Scientist: The target is a YCII-related domain-containing protein: MSTSAPQTPTKLIVLAAFVRDEEGELRPAFEPQECQSEIQAKHRAMLMASGGAYAGVLSWWREADLINGEFGEPVEIYRWGEVPEME

The starting nanobody, numbered sequentially along its chain, is: EVQLVESGGGVVQPGGSLRLSCAASGFTAGTFAIYWYRQAAGIERELIASIRTSDSRKYVDSVKGRFTISRDNSENTMYLQMNSLRAEDTGLYYCATIESVHLHPVKVWGQGTLVTVSS

Folding the sequences together gives this model.
Amino acid sequence: MSTSAPQTPTKLIVLAAFVRDEEGELRPAFEPQECQSEIQAKHRAMLMASGGAYAGVLSWWREADLINGEFGEPVEIYRWGEVPEME
Amino acid sequence: EVQLVESGGGVVQPGGSLRLSCAASGFTAGTFAIYWYRQAAGIERELIASIRTSDSRKYVDSVKGRFTISRDNSENTMYLQMNSLRAEDTGLYYCATIESVHLHPVKVWGQGTLVTVSS
């Protein structure tokens, strides 16, 4: 029996970066990563954008229903350069 | 493709201990948080423990002090150590994580491992 509200964060916070390959296709530079807070995500994204290694950087959060595996619409935290459309 | 397989369930007396394992494939350890859930018959699945990418751990009150979540990144395996087990801990135990494919998060579940606590 459980009567408690969900104990996990209600936000899923993600950081992604992108590079262009030899054929000009935009590809993930690494597997997208979960961040601990929006502040952390924004800080890391800004450092990545200034570092010159990526074509694009994107960070977002979504509301998360971790019991049902459902996620809300993305809310942008930071965007720089070339990023794919969020669907 | 991320796959999760739980093991380590069984029948145990009240007060006993079990250690559950969650073997992962297709998952780079440390990219997303790991969760343990349990489900008793006729009841909704309950989130009971999580470990974040920072190794920060959280537990529901009913298991605090008795259960410990951990991970071994070199083995790509996550664990739930369950001590001082009670009859009400009986249920199917699932591990879960999140996979972000094409910027769309998807919850990934294992098949579950059964824990029965009975005298």

Colleague: All structures and binding effects here are computed rather than measured.

Scientist: Could K to S at position 107, in the binder's CDR3, weaken the interaction?

Colleague: Yes, it is predicted to weaken it greatly. The lysine hydrogen-bonds to the backbone of target L66 and rests against target G69. Serine is probably too short to reach either, and the model cannot place the variant reliably. The starting design remains the parent sequence.

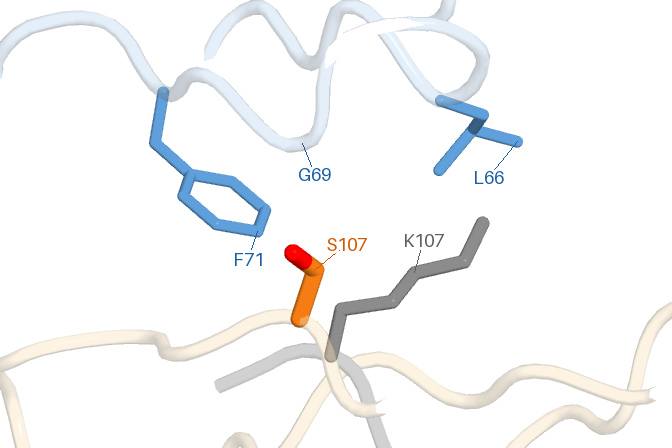
Binder K to S at position 107 near target L66, G69 and F71, with the old side chain gray, the new one orange and target residues blue. Throughout, dashed lines are the polar contacts of just the one model drawn; the discussion ignores those that don't recur across predictions.

Scientist: Is F to I at position 32, with P to V at position 105, beneficial, detrimental or neutral?

Colleague: Strongly detrimental, by prediction. Binder F32, in CDR1, lies against target L12, V14, P32, Q33 and E34, while binder P105, in CDR3, nestles among target L12, W60, R62 and F71. Both replacements are hydrophobic, yet no dependable complex emerges. Shape may matter, though this trial cannot say at which position.

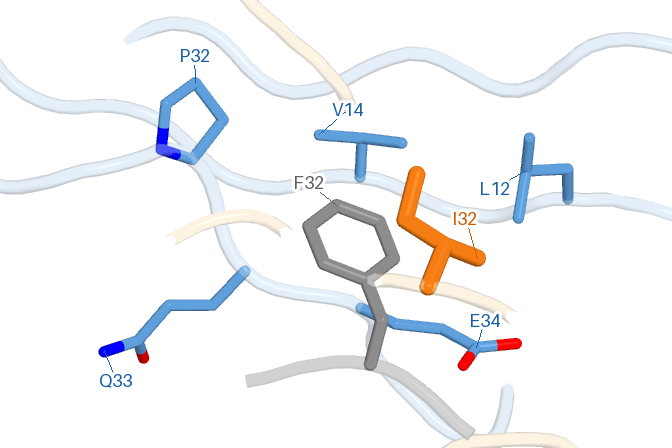
Binder F to I at position 32, with target L12, V14, P32, Q33 and E34.

Scientist: What's the verdict on T to N at position 28 plus F to Y at position 32?

Colleague: Unfavorable: much weaker predicted binding. Binder T28 hydrogen-bonds to target E31, and asparagine could upset that geometry. Tyrosine adds a hydroxyl to a ring beside the target's nonpolar L12 and V14. Either could hurt, and the variant's placement is too uncertain to tell.

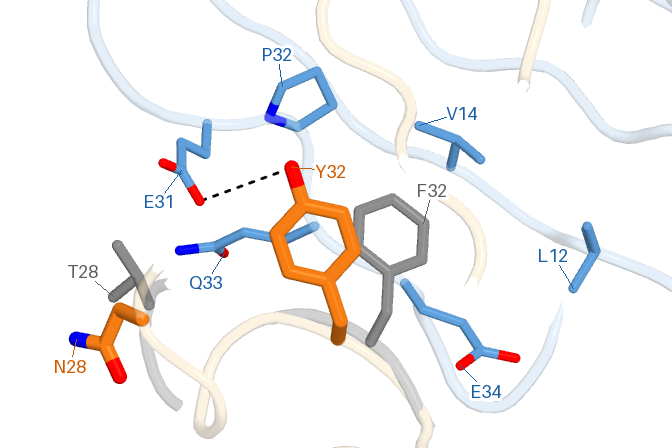
Binder F to Y at position 32 and T to N at position 28, with target L12, V14 and E31 through E34.

Scientist: Could F to A at position 32, alone, weaken binding?

Colleague: Yes, a large loss is expected. A methyl group replaces the ring that spans the target's L12 and V14 strand and its P32 loop, and no convincing binding mode remains. That suggests the ring is an anchor.

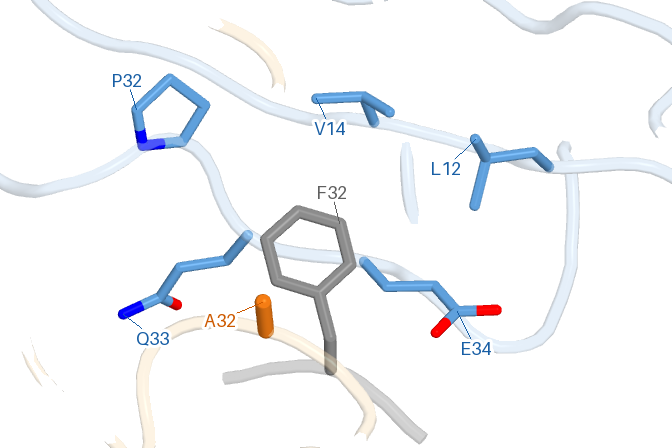
Binder F to A at position 32, with target L12, V14, P32, Q33 and E34.

Scientist: Which label fits P to G at position 105?

Colleague: Detrimental, with a large predicted drop. Glycine removes the ring that meets target L12, W60, R62 and F71, and it frees the backbone. Lost contact surface and a floppier CDR3 could both explain why the model settles on no clear complex.

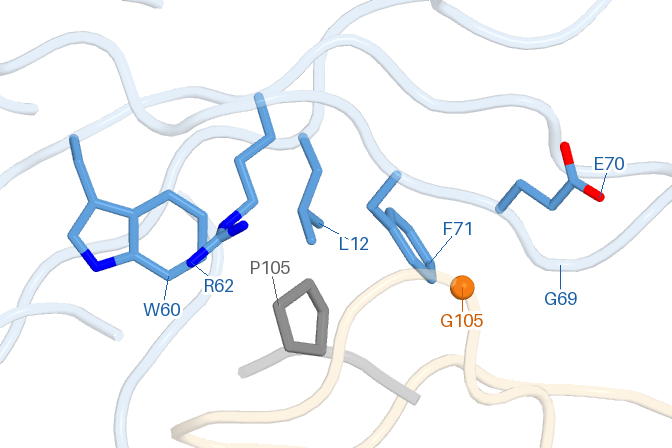
Binder P to G at position 105, overlaid on the parent's pose, with target L12, W60, R62 and F71.

Scientist: And the verdict on I to W at position 98, in CDR3?

Colleague: Unfavorable: far weaker computed binding. The isoleucine sits against target L12 and F71. Tryptophan is also hydrophobic but much bulkier, so it may not fit, although there is no trustworthy structure to confirm a clash.

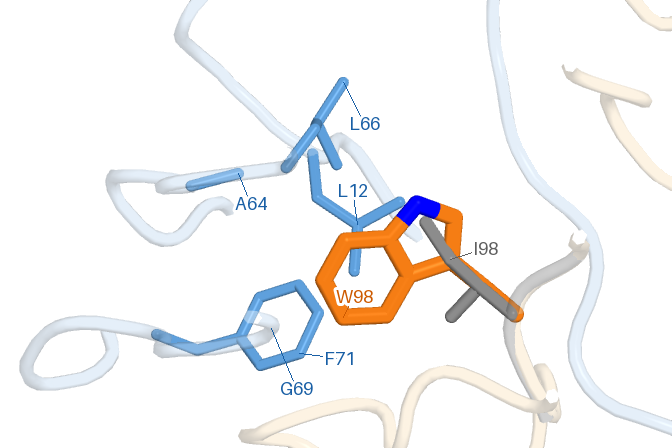
Binder I to W at position 98, overlaid on the parent's pose, with target L12, A64, L66, G69 and F71.

Scientist: Could K to L at position 107 weaken the interaction?

Colleague: Unlikely; it is predicted to strengthen it. Leucine gives up lysine's hydrogen bond to the target L66 backbone but lies against both L66 and G69. Binder framework residue Y37 now presses on L66 too, while binder H104 loses its bond to the target E87 backbone. Nonpolar cover for L66 seems worth more than those bonds. This becomes the parent sequence.

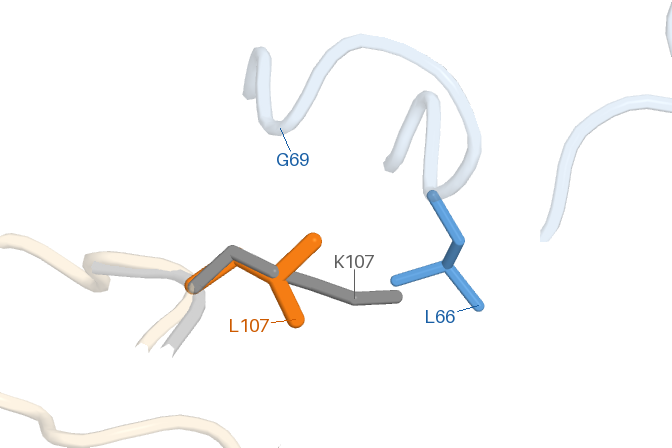
Binder K to L at position 107, with target L66 and G69.

Scientist: How would you label T to M at position 31 with R to K at position 52?

Colleague: Neutral in the prediction, so the parent sequence stays. In CDR1, methionine keeps the backbone-to-backbone hydrogen bond with target E34, which needs no particular side chain, and adds contact with target Q33. In CDR2, lysine loses arginine's salt bridge to E34 and only grazes target Q36. The effects may cancel, or both may be small.

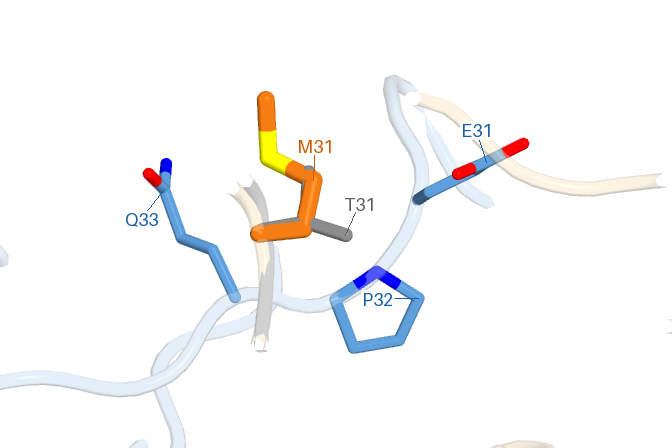
Binder T to M at position 31, with target E31, P32 and Q33.

Scientist: What's the verdict on Y to R at position 35 and P to K at position 105?

Colleague: Unfavorable: binding is expected to be much weaker. Binder Y35 leans on target L66, and binder P105 occupies a largely hydrophobic patch that includes target R62. Burying positive charges there is probably costly, but the variant has no reliable docking, and neither mutation can be blamed alone.

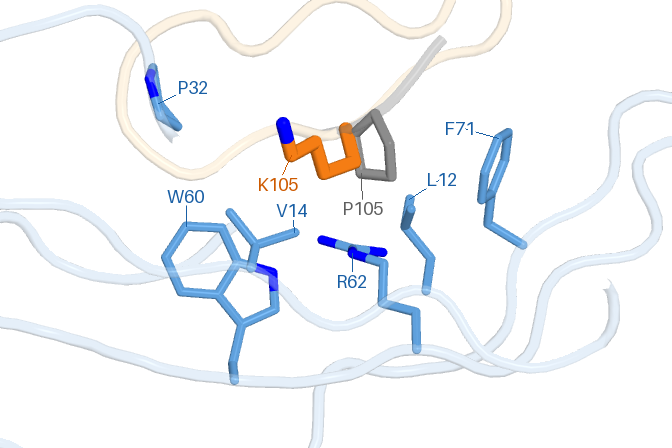
Binder P to K at position 105, with target L12, V14, P32, W60, R62 and F71.

Scientist: Could F to R at position 32 weaken binding?

Colleague: Yes, severely, according to the model. Arginine merely brushes target E31 and abandons the ring's contacts, as one might expect of a charge beside target L12 and V14. Binder T31 also loses its backbone bond with target E34, and binder S100 its contact with target P32.

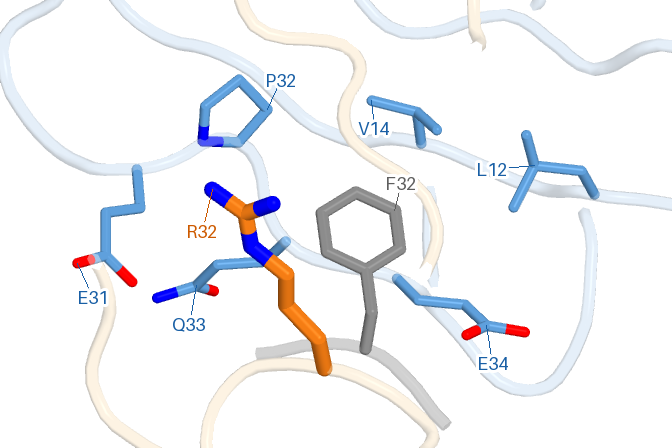
Binder F to R at position 32, with target L12, V14 and E31 through E34.

Scientist: Choose a label for S to Y at position 54 with P to I at position 105.

Colleague: Detrimental, as computed. The CDR2 tyrosine meets target Q36 as serine does, and isoleucine keeps proline's partners. Nearby, binder L103 gains target W60, but binder I98 loses target F71 and binder H104 loses target E87. Isoleucine may shift CDR3, though this trial doesn't isolate it.

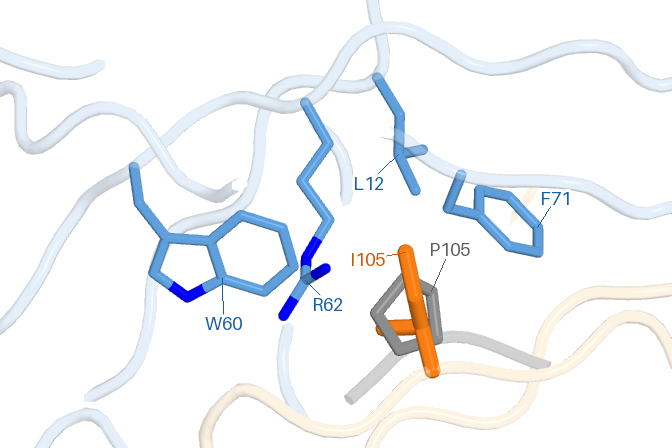
Binder P to I at position 105, with target L12, W60, R62 and F71.

Scientist: What's the verdict on V to I at position 106?

Colleague: Indifferent: no real change is predicted, and it isn't kept. Either side chain at this CDR3 position only skims target F71, so the extra carbon apparently has little to engage.

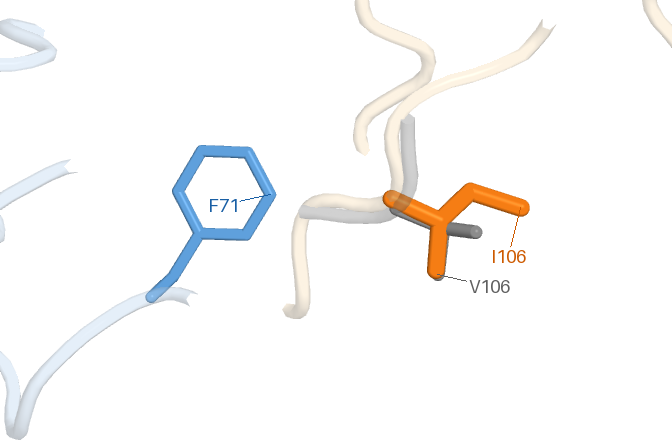
Binder V to I at position 106, with target F71.

Scientist: Could F to N at position 32 weaken the interaction?

Colleague: Yes, weaker binding is expected. Asparagine makes only glancing contact with target E31 and E34, and seems too small and polar to cover target L12 and V14 as the ring does. Binder H104 also comes away from target E87.

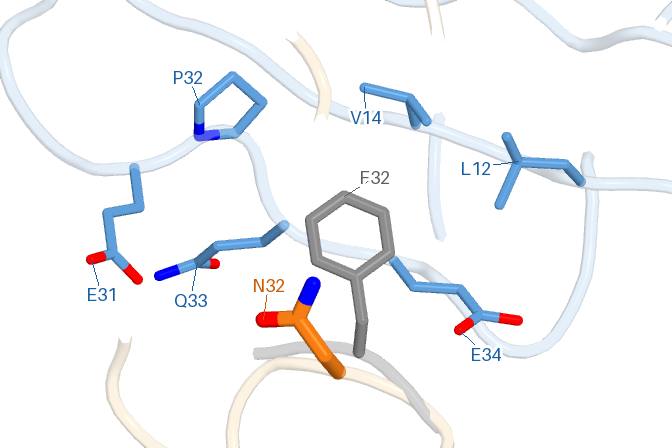
Binder F to N at position 32, with target L12, V14 and E31 through E34.

Scientist: Is S to G at position 100, in CDR3, beneficial, detrimental or neutral?

Colleague: Detrimental, the model says. Serine rests on target P32, whereas glycine holds no lasting contact. Binder H102 takes up P32, but binder L103 and H104 lose target M86 and E87 respectively. Even a small side chain may help seat this loop.

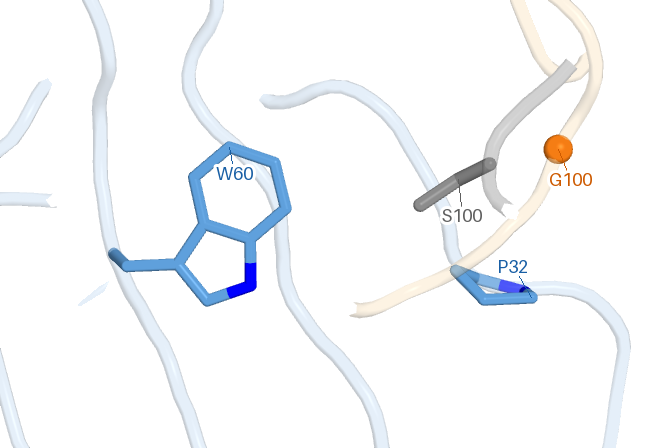
Binder S to G at position 100, with target P32 and W60.

Scientist: Your verdict on R to Y at position 52 with L to I at position 107?

Colleague: Unfavorable: weaker predicted binding. Tyrosine trades the salt bridge with target E34 for contact with target Q36, and binder T53 gains a hydrogen bond to the E34 backbone. Isoleucine still meets target L66 and G69. These contacts don't clearly explain the decline or assign it to one mutation.

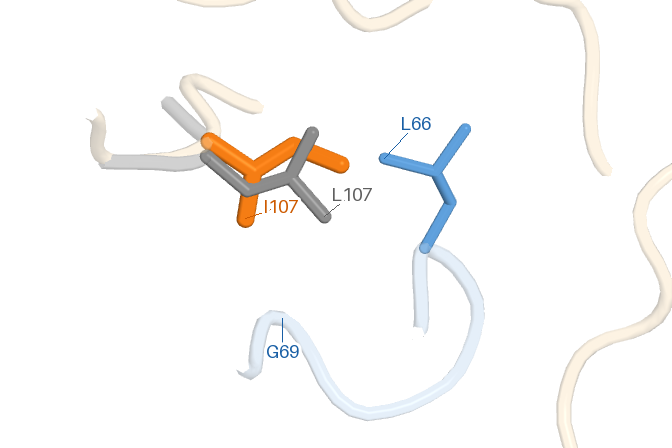
Binder L to I at position 107, with target L66 and G69.

Scientist: Could S to V at position 100 weaken binding?

Colleague: Unlikely; the prediction is stronger binding. Valine keeps serine's contact with target P32 and also reaches target W60, and its methyl groups plausibly suit those rings better than a hydroxyl does. Binder R52 also gains a hydrogen bond to target Q36. This is the new parent sequence.

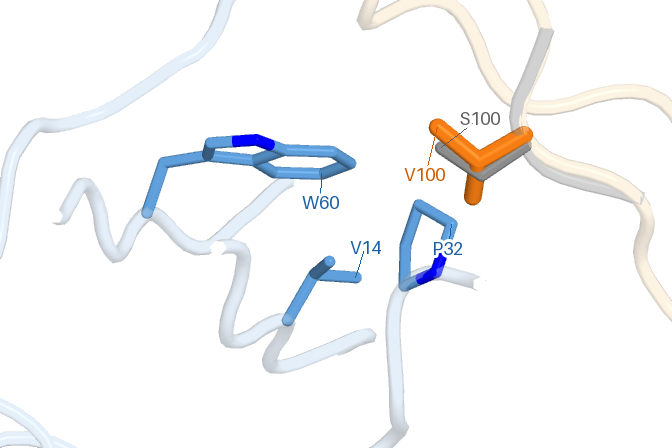
Binder S to V at position 100, with target V14, P32 and W60.

Scientist: Which label goes to V to L at position 100 plus H to R at position 104?

Colleague: Neutral, by prediction, and neither is carried forward. Leucine retains target P32 and W60. Arginine forms a salt bridge with target E87, which histidine hardly reaches. Meanwhile binder L103 swaps target L58 for F18, and binder F32 loses target Q33, so gains and losses may balance.

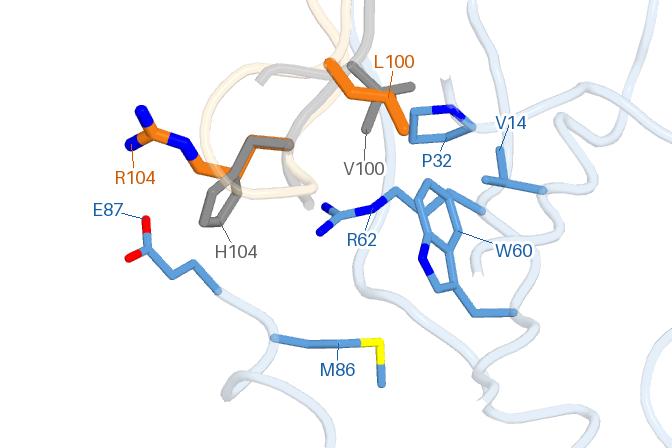
Binder V to L at position 100 and H to R at position 104, with target P32, W60, R62 and E87.

Scientist: What's the verdict on F to V at position 32 with V to I at position 100?

Colleague: Unfavorable: weaker modelled binding. Isoleucine preserves the contacts with target P32 and W60, but binder V32 finds no stable partner. Hydrogen bonds also vanish from binder T31 to target E34, and from binder R52 and T53 to target Q36. The missing ring is the likelier cause, given the single mutations there.

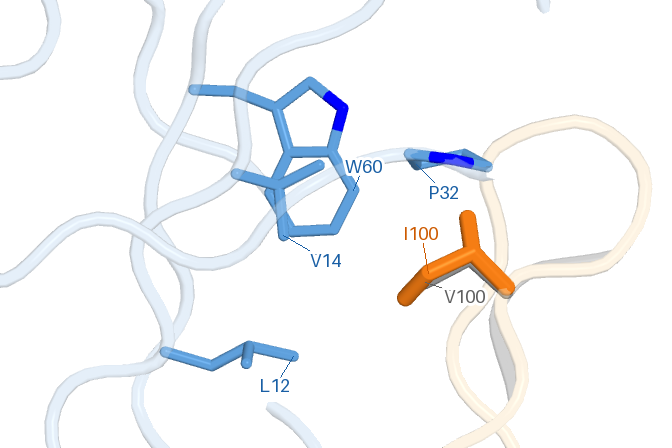
Binder V to I at position 100, with target L12, V14, P32 and W60.

Scientist: Could R to A at position 52, with L to Q at position 103, weaken the interaction?

Colleague: Unlikely; together they are predicted to strengthen it, and both are kept. Like leucine, glutamine lies against target L58 and M86 and bonds through its backbone to target R62. It gives up target P84 but fits against target W60 and hydrogen-bonds to it, while binder V100 loses W60. Alanine drops arginine's bond to target Q36. Glutamine's carbon stem and polar tip may suit this spot, but the credit belongs to the pair.

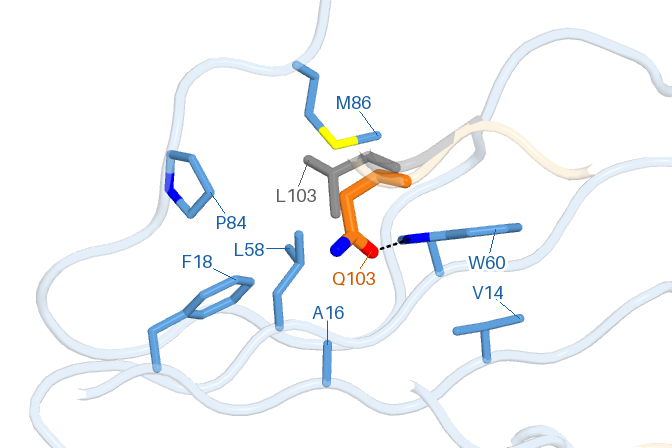
Binder L to Q at position 103, with target F18, L58, W60, P84 and M86.

Scientist: Which design ranks highest overall?

Colleague: The one carrying A52, V100, Q103 and L107, which has a confidently modelled interface and is predicted to bind far better than the start: EVQLVESGGGVVQPGGSLRLSCAASGFTAGTFAIYWYRQAAGIERELIASIATSDSRKYVDSVKGRFTISRDNSENTMYLQMNSLRAEDTGLYYCATIEVVHQHPVLVWGQGTLVTVSS

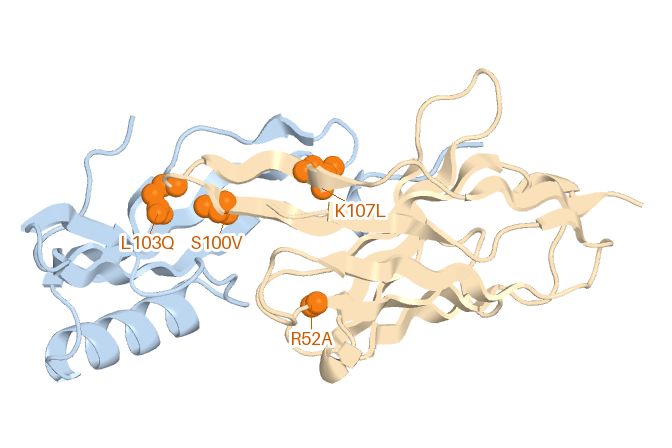
The final complex, with the target pale blue, the binder pale orange and side chains that differ from the start as orange spheres.

Scientist: So what does this target want from a binder?

Colleague: The predictions favor a closely fitted hydrophobic center, with binder F32, I98 and P105 around target L12. Beside it, they favor a modest nonpolar residue such as valine at binder position 100, facing target P32, and leucine at 107, facing target G69, while binder Y35 and Y37 cover target L66. Hydrogen bonds tie CDR1 to target E31 and E34, and CDR2 to target Q36. Glutamine at 103, bonded to target W60, is favored together with alanine at 52.

They disfavor every replacement tried for binder F32, glycine at 100 or 105, tryptophan at 98 and serine at 107. Every pair that replaces P105 also fares worse, particularly valine there with isoleucine at 32, or positive charges at both 35 and 105.